# Recognition of a CHRD domain-containing protein by a nanobody

A proline, its ring following a glycine in a surface loop, marks the site considered here on a CHRD domain-containing protein from Streptomycetaceae. Around it lie strands and loops rich in threonine and other small residues. Every structure and every effect on binding below is computed, and none has been tested by experiment.

Target sequence: MSRLALTPSVQPKTGTTAPLNLTAQLTAGALSGNTGVSFTNTGREVLYIQSGATATIASVQIGTTIEGQAVGPIALNLHSSAVDVIGPFPTDENQANGQIYVDFTTPANVTGVALVQNGGVF

Starting nanobody: QVQLVETGGGLVQPGGSLRLSCTASGFPFRSFFMTWYRQAPGKQRELVAVILNNPDETNYTDSVRGRFTISRDNTKNMVYLQMNSLKPEDTAVYYCNVFGRDSWGQGTQVTVSS

Predicted structure:
Amino acid sequence: MSRLALTPSVQPKTGTTAPLNLTAQLTAGALSGNTGVSFTNTGREVLYIQSGATATIASVQIGTTIEGQAVGPIALNLHSSAVDVIGPFPTDENQANGQIYVDFTTPANVTGVALVQNGGVF
Amino acid sequence: QVQLVETGGGLVQPGGSLRLSCTASGFPFRSFFMTWYRQAPGKQRELVAVILNNPDETNYTDSVRGRFTISRDNTKNMVYLQMNSLKPEDTAVYYCNVFGRDSWGQGTQVTVSS
Repeated sequence: MSRLALTPSVQPKTGTTAPLNLTAQLTAGALSGNTGVSFTNTGREVLYIQSGATATIASVQIGTTIEGQAVGPIALNLHSSAVDVIGPFPTDENQANGQIYVDFTTPANVTGVALVQNGGVF
Repeated sequence: QVQLVETGGGLVQPGGSLRLSCTASGFPFRSFFMTWYRQAPGKQRELVAVILNNPDETNYTDSVRGRFTISRDNTKNMVYLQMNSLKPEDTAVYYCNVFGRDSWGQGTQVTVSS
């Protein structure tokens, strides 16, 4: 099990910076041989996942316990030949280190990932 | 504490079959996805199969699809790997694990040779 650490691109406000090219981010690479992704979660991050012709399950690992018991993951069915968006992530899903872990049951079917952080709430 | 004990490995001829078993404890087993990994000498550990908390939902790496079957018994906290049509390249130490966790047992050796 290995996770690609993602650094977010900040969603730009109009009039200040060029628009974010999400297609370029998704086509630049996928998991780089990893089976999942990790990223620091502040509650403002949104994850984009591009799938090939066969989709996979994205499994969001829950980092908190309930009454001393581990909590099972959130399973999300991705769409084939599509880009799915998930998030923002509540911070009570964070691992002890403050990160979100998303693992894929068939990582080879993920053809691109991009992490975007909300540039601010007005 | 997660504990995983793999059994059922052995020496088998090409084309033969083996059934691996994994006893799991220390976590709410029926709420988690379970996996089999394998590690051949000098290679990195690789995912072989995954079974979701719904036992009907399974997936496999391409090299074993159609030959291996993962299953689970939620009443006994057991995971199984039925391995058919075994090939020399299937020779490895096999590990079960909780999907997304890094809690490795001793594994069980599978050797396929004539």

Residues are numbered sequentially along each chain, without antibody conventions. At the start, the nanobody's CDR1 lies against the target's A70–P73 loop, CDR2 meets target T105 and T106, and CDR3 reaches the target's N-terminus and the strand carrying D103 and F104.

## 1. V50→H, N59→H and G100→Y

In CDR2, V50 rests on target T105 and N59 hydrogen-bonds to T106; in CDR3, the backbone of G100 bonds to target R3. With all three replaced, predicted binding is reduced. The variant has no reliable placement, so the cause is unresolved, and the starting design stays.

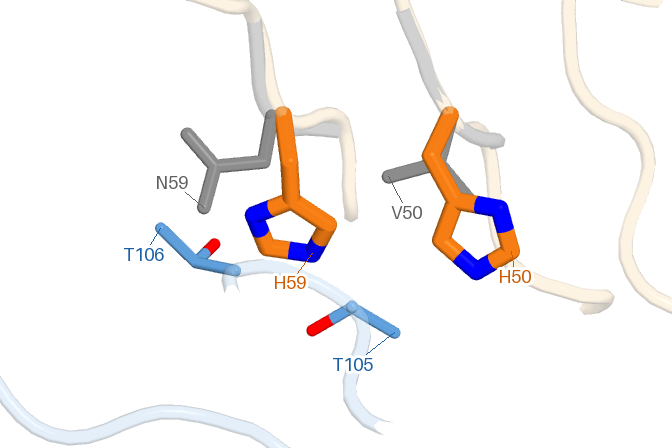
N59→H and V50→H overlaid on the earlier pose near target T105 and T106, with old side chains gray, new ones orange and target residues blue. Only one of the repeated predictions is pictured each time, with dashes for its possible hydrogen bonds; the text goes by what most predictions agree on, which may be fewer bonds.

## 2. F32→S, V50→S and F99→Y

F32 of CDR1 covers the target's A70–P73 loop, V50 touches T105, and F99 of CDR3 lies against target M1, S59 and D103–T105. The modelled interface deteriorates, leaving the pose uncertain. Each replacement makes a nonpolar contact more polar, a plausible cost, though their effects cannot be separated.

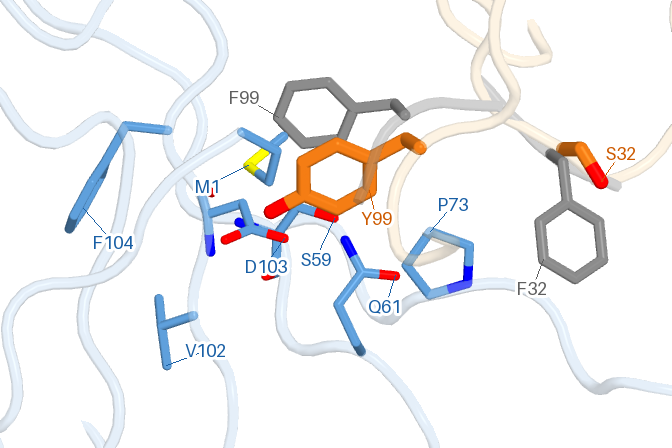
F99→Y and F32→S overlaid on the earlier pose near target S59, P73, D103 and F104.

## 3. P28→T

P28 in CDR1 leans on target A70. The threonine variant is predicted to bind more weakly, and its contacts cannot be trusted. Proline restricts the backbone, so it may help hold CDR1 in shape.

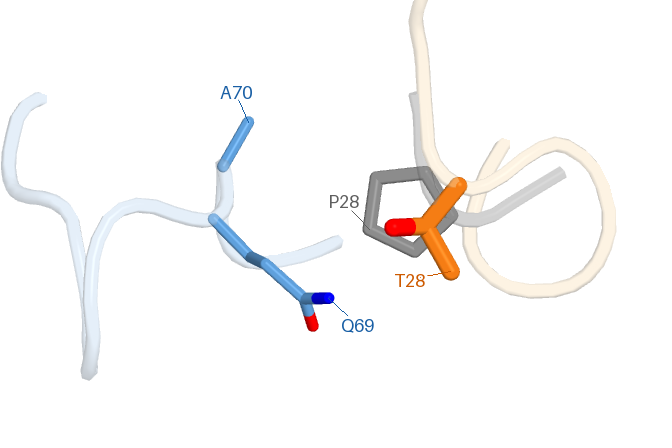
P28→T beside target Q69 and A70.

## 4. N53→R

N53 in CDR2 makes no consistent contact with the target. Predicted binding is improved with arginine, and this variant becomes the best design so far. R53 hydrogen-bonds to the backbone of target P73. Proline offers a carbonyl acceptor, which the longer side chain probably reaches where asparagine falls short.

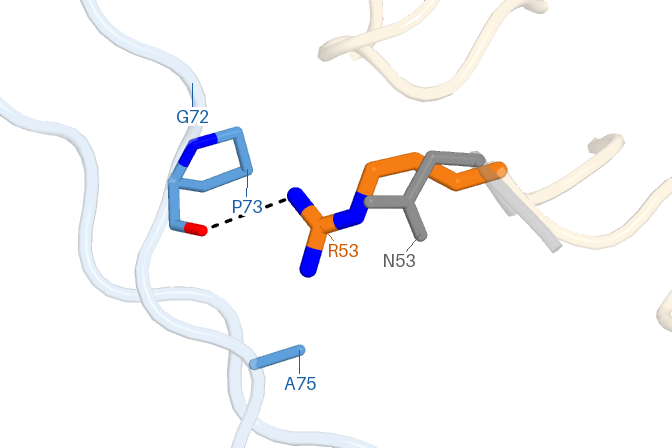
N53→R beside target G72, P73 and A75.

## 5. S31→N, F32→M and G100→Y

S31 of CDR1 grazes target G72 and P73, F32 spans that same loop, and G100 bonds to target R3. Predicted binding is sharply reduced, and no dependable pose emerges. Losing the flat ring or crowding the glycine position could each be responsible.

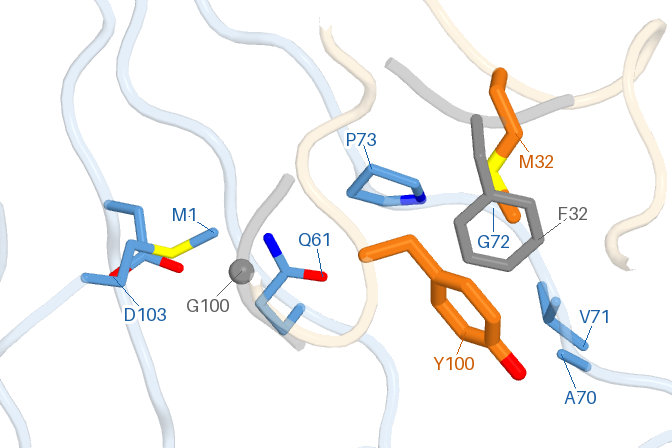
F32→M and G100→Y near target M1, Q61, A70–P73 and D103.

## 6. P28→N, F33→H and G100→Q

In the best design so far, CDR1 residues P28 and F33 touch target A70 and T105 respectively, while G100 holds target R3. The modelled interface deteriorates badly. All three new side chains are polar, but without a credible pose none can be singled out.

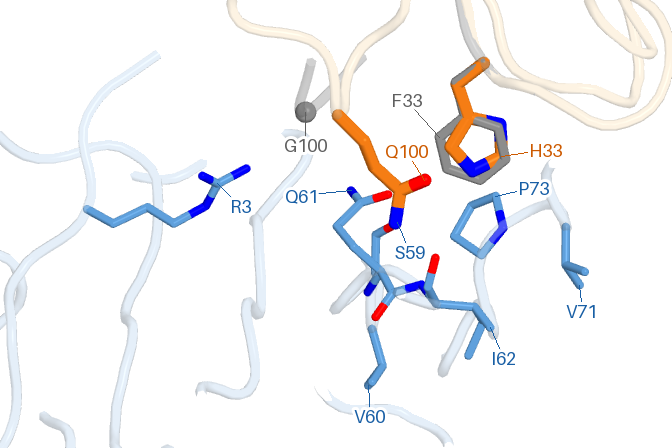
F33→H and G100→Q overlaid on the earlier pose near target R3, S59, Q61 and P73.

## 7. N59→H, F99→M and R101→K

Nanobody N59 bonds to target T106, F99 sits on target S59 and D103–T105, and R101 of CDR3 brushes target I62, A70 and V71. This variant is predicted to bind much more tightly, and all three replacements are carried forward.

H59 keeps the bond to target T106, adds bonds to T105 and the A55 backbone, and lies against A55, T56 and T105. M99 preserves the contacts of phenylalanine, while K101 only skims target M1 and A70. Nanobody F33 shifts from target T105 to S59, and framework residues Y37 and L47 gain target M1 and P107 respectively.

Histidine's polar ring plausibly suits threonines, which offer both hydroxyl and methyl groups. It cannot take sole credit, however, and it was also present in the unfavorable first variant.

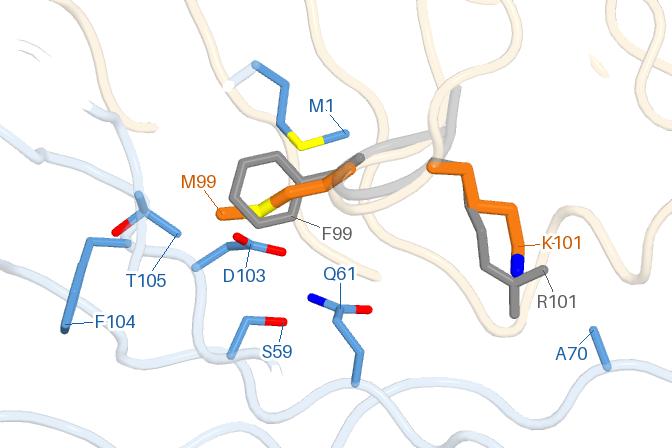
F99→M and R101→K near target M1, S59, A70 and D103–T105.

## 8. G100→F

G100 meets target R3 through a backbone hydrogen bond. With phenylalanine alone introduced, predicted binding is greatly reduced and the nanobody cannot be placed reliably. The position probably needs glycine's small size or backbone freedom, consistent with the earlier variants carrying tyrosine or glutamine here.

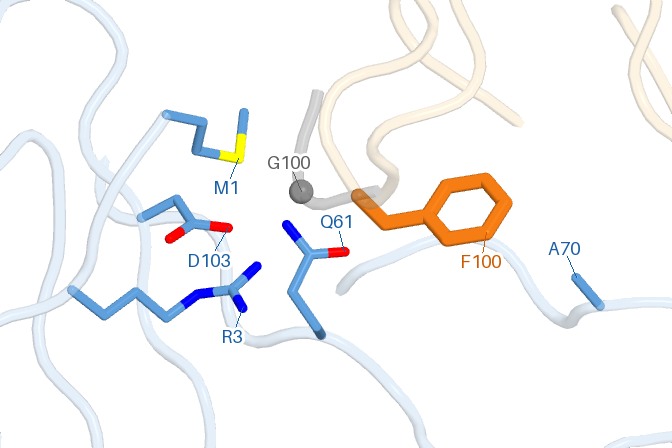
G100→F near target M1, R3, Q61 and D103.

## 9. D102→Q

Nanobody D102, in CDR3, makes only glancing contact with target M1. The modelled interface deteriorates markedly. Q102 settles against M1, while nanobody Y37 loses it. Nanobody L47 moves from target P107 to T105, and H59 takes over from L52 at target I57. Glutamine may disturb the wider fit, or the lost charge may matter; the contacts do not decide this.

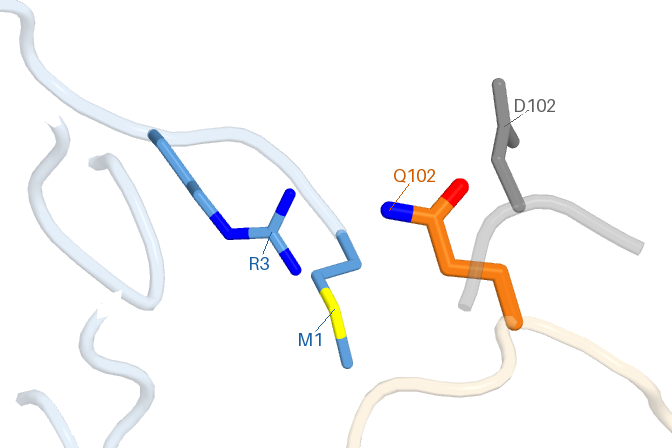
D102→Q beside target M1 and R3.

## 10. P28→I, R53→Y and M99→L

P28 now lightly touches target Q69 and A70, R53 bonds to the P73 backbone, and M99 covers target S59 and D103–T105. The combination is predicted to bind far more weakly.

I28 rests on target Q69, and Y53 keeps the P73 bond while packing against that residue. L99 gains a backbone bond to target Q61 but retains packing only with D103. Branched leucine may fit this surface poorly, although its effect is not isolated.

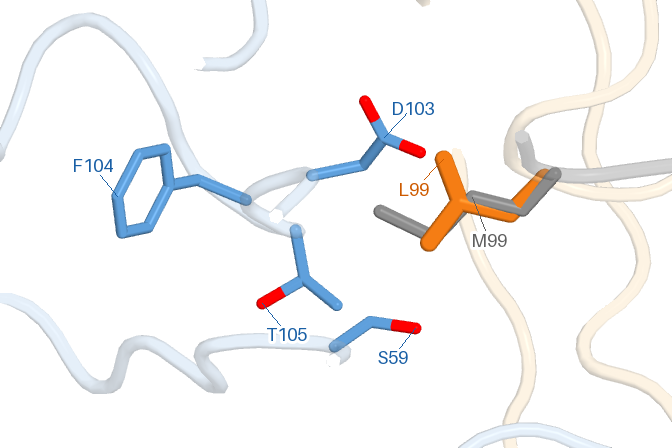
M99→L beside target S59 and D103–T105.

## 11. V50→E

V50 sits against target T105. Glutamate leaves predicted binding much reduced, with no trustworthy pose. A likely reason is the cost of burying a longer, charged group where a small nonpolar one fits.

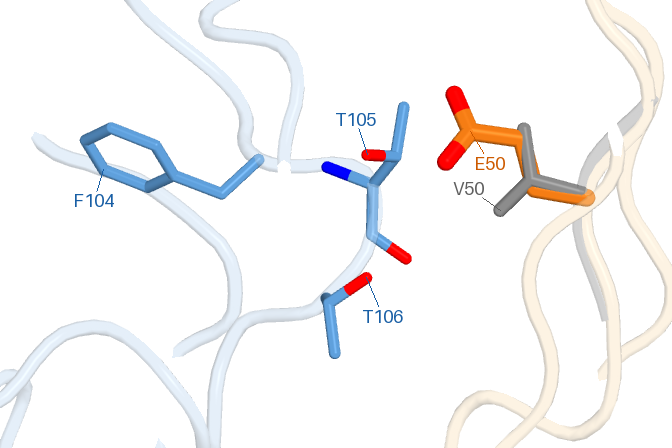
V50→E overlaid on the earlier pose near target F104–T106.

## 12. L52→T

L52 in CDR2 presses against target I57. The modelled interface improves, and threonine joins the best design so far. T52 itself hardly reaches I57, but nanobody F33 now contacts target I57 and T105, and L47 gains target T35. The smaller residue seems to make room for the aromatic ring.

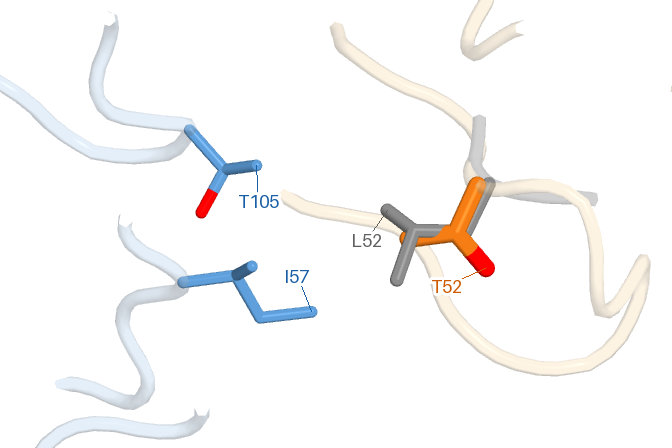
L52→T beside target I57 and T105.

## 13. F32→V

F32 lies across target A70, V71, G72 and P73. With valine, the nanobody is predicted to bind much more weakly, and its placement becomes uncertain. Hydrophobicity alone appears insufficient, since a short, branched side chain is unlikely to cover the loop as a ring does.

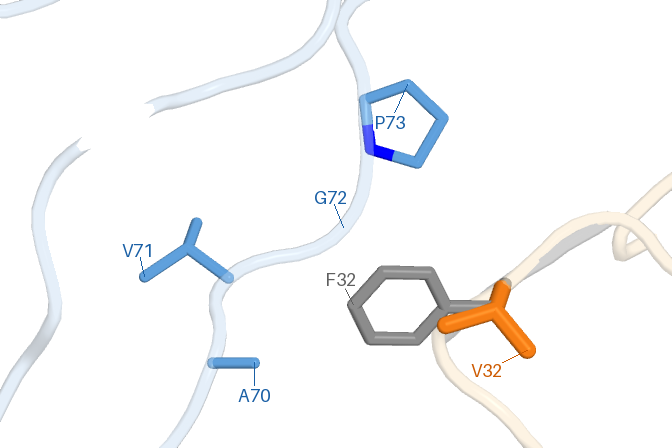
F32→V overlaid on the earlier pose along target A70–P73.

## 14. T52→I, H59→N and M99→F

T52 grazes target I57, H59 engages target A55, T56, T105 and T106, and M99 rests on target S59 and D103–T105. The last two replacements restore starting residues. Predicted binding is strongly reduced.

I52 contacts target I57 and F33 loses it, again suggesting competition for space. N59 keeps only the T106 bond, and F99 exchanges target F104 for M1. The framework contacts with target M1 and T35 disappear. Any of these shifts could contribute.

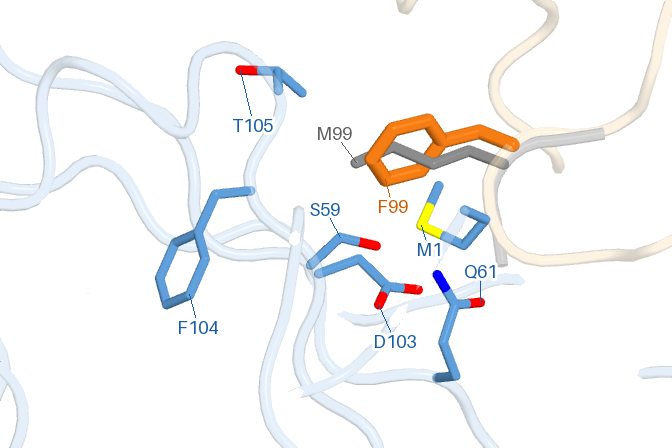
M99→F near target M1, S59 and D103–T105.

## 15. F32→Y

F32 covers the target's A70–P73 loop, and tyrosine adds a hydroxyl to its ring. The modelled interface deteriorates, though less than with valine. Y32 hydrogen-bonds to the backbone of target V71 and still lies on V71–P73, but loses A70. The new bond may not repay the altered packing and the removal of water from the hydroxyl.

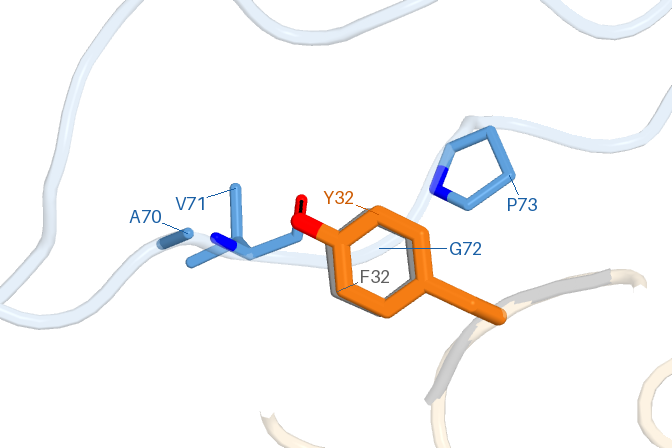
F32→Y along target A70–P73.

## 16. E57→W

Nanobody E57, in CDR2, lies against target I57. The tryptophan variant is predicted to bind far more weakly and has no well-defined pose. Glutamate may offer its methylene groups to the isoleucine while leaving its charge in water, an arrangement a bulky indole could not copy.

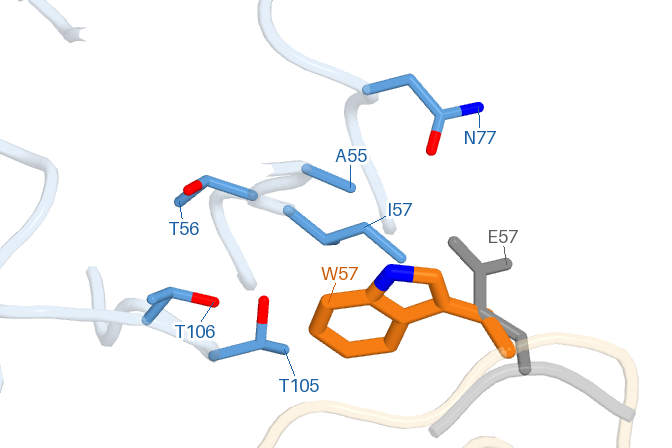
E57→W overlaid on the earlier pose near target A55–I57, N77, T105 and T106.

## What the target asks of a binder

The best design overall is variant 12, which carries L52→T, N53→R, N59→H, F99→M and R101→K. It is predicted to bind much more tightly than the starting nanobody, and its interface is modelled with confidence.

Final nanobody: QVQLVETGGGLVQPGGSLRLSCTASGFPFRSFFMTWYRQAPGKQRELVAVITRNPDETHYTDSVRGRFTISRDNTKNMVYLQMNSLKPEDTAVYYCNVMGKDSWGQGTQVTVSS

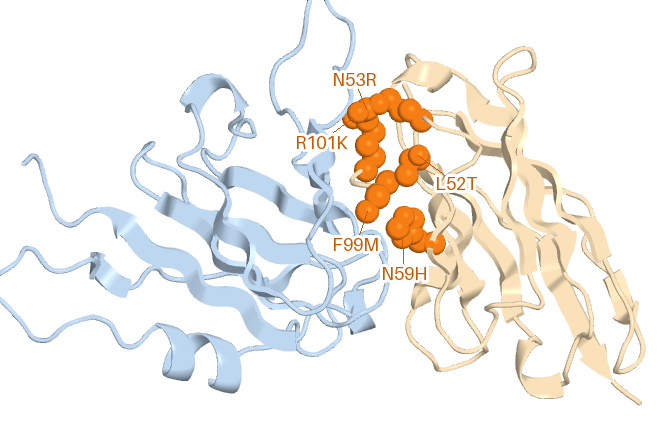
The final complex, with the target pale blue, the nanobody pale orange and side chains that differ from the start as orange spheres.

At the target's A70–P73 loop, the predictions favor phenylalanine at nanobody position 32 and a long hydrogen-bond donor, arginine, at 53. Around target T105 they favor nonpolar F33 and V50, along with a hydrogen-bonding histidine at 59 and flexible methionine at 99, although those two are supported only in combination.

A small residue at 52 appears to let F33 reach target I57 alongside nanobody E57. Glycine at 100 supplies the backbone bond to target R3, and framework Y37 and L47 extend the contact to target M1, T35 and P107.

The predictions disfavor bulk at nanobody positions 57 and 100, negative charge at 50, and valine or tyrosine at 32. They also favor keeping P28 and D102, even though both lie at the fringe of the interface.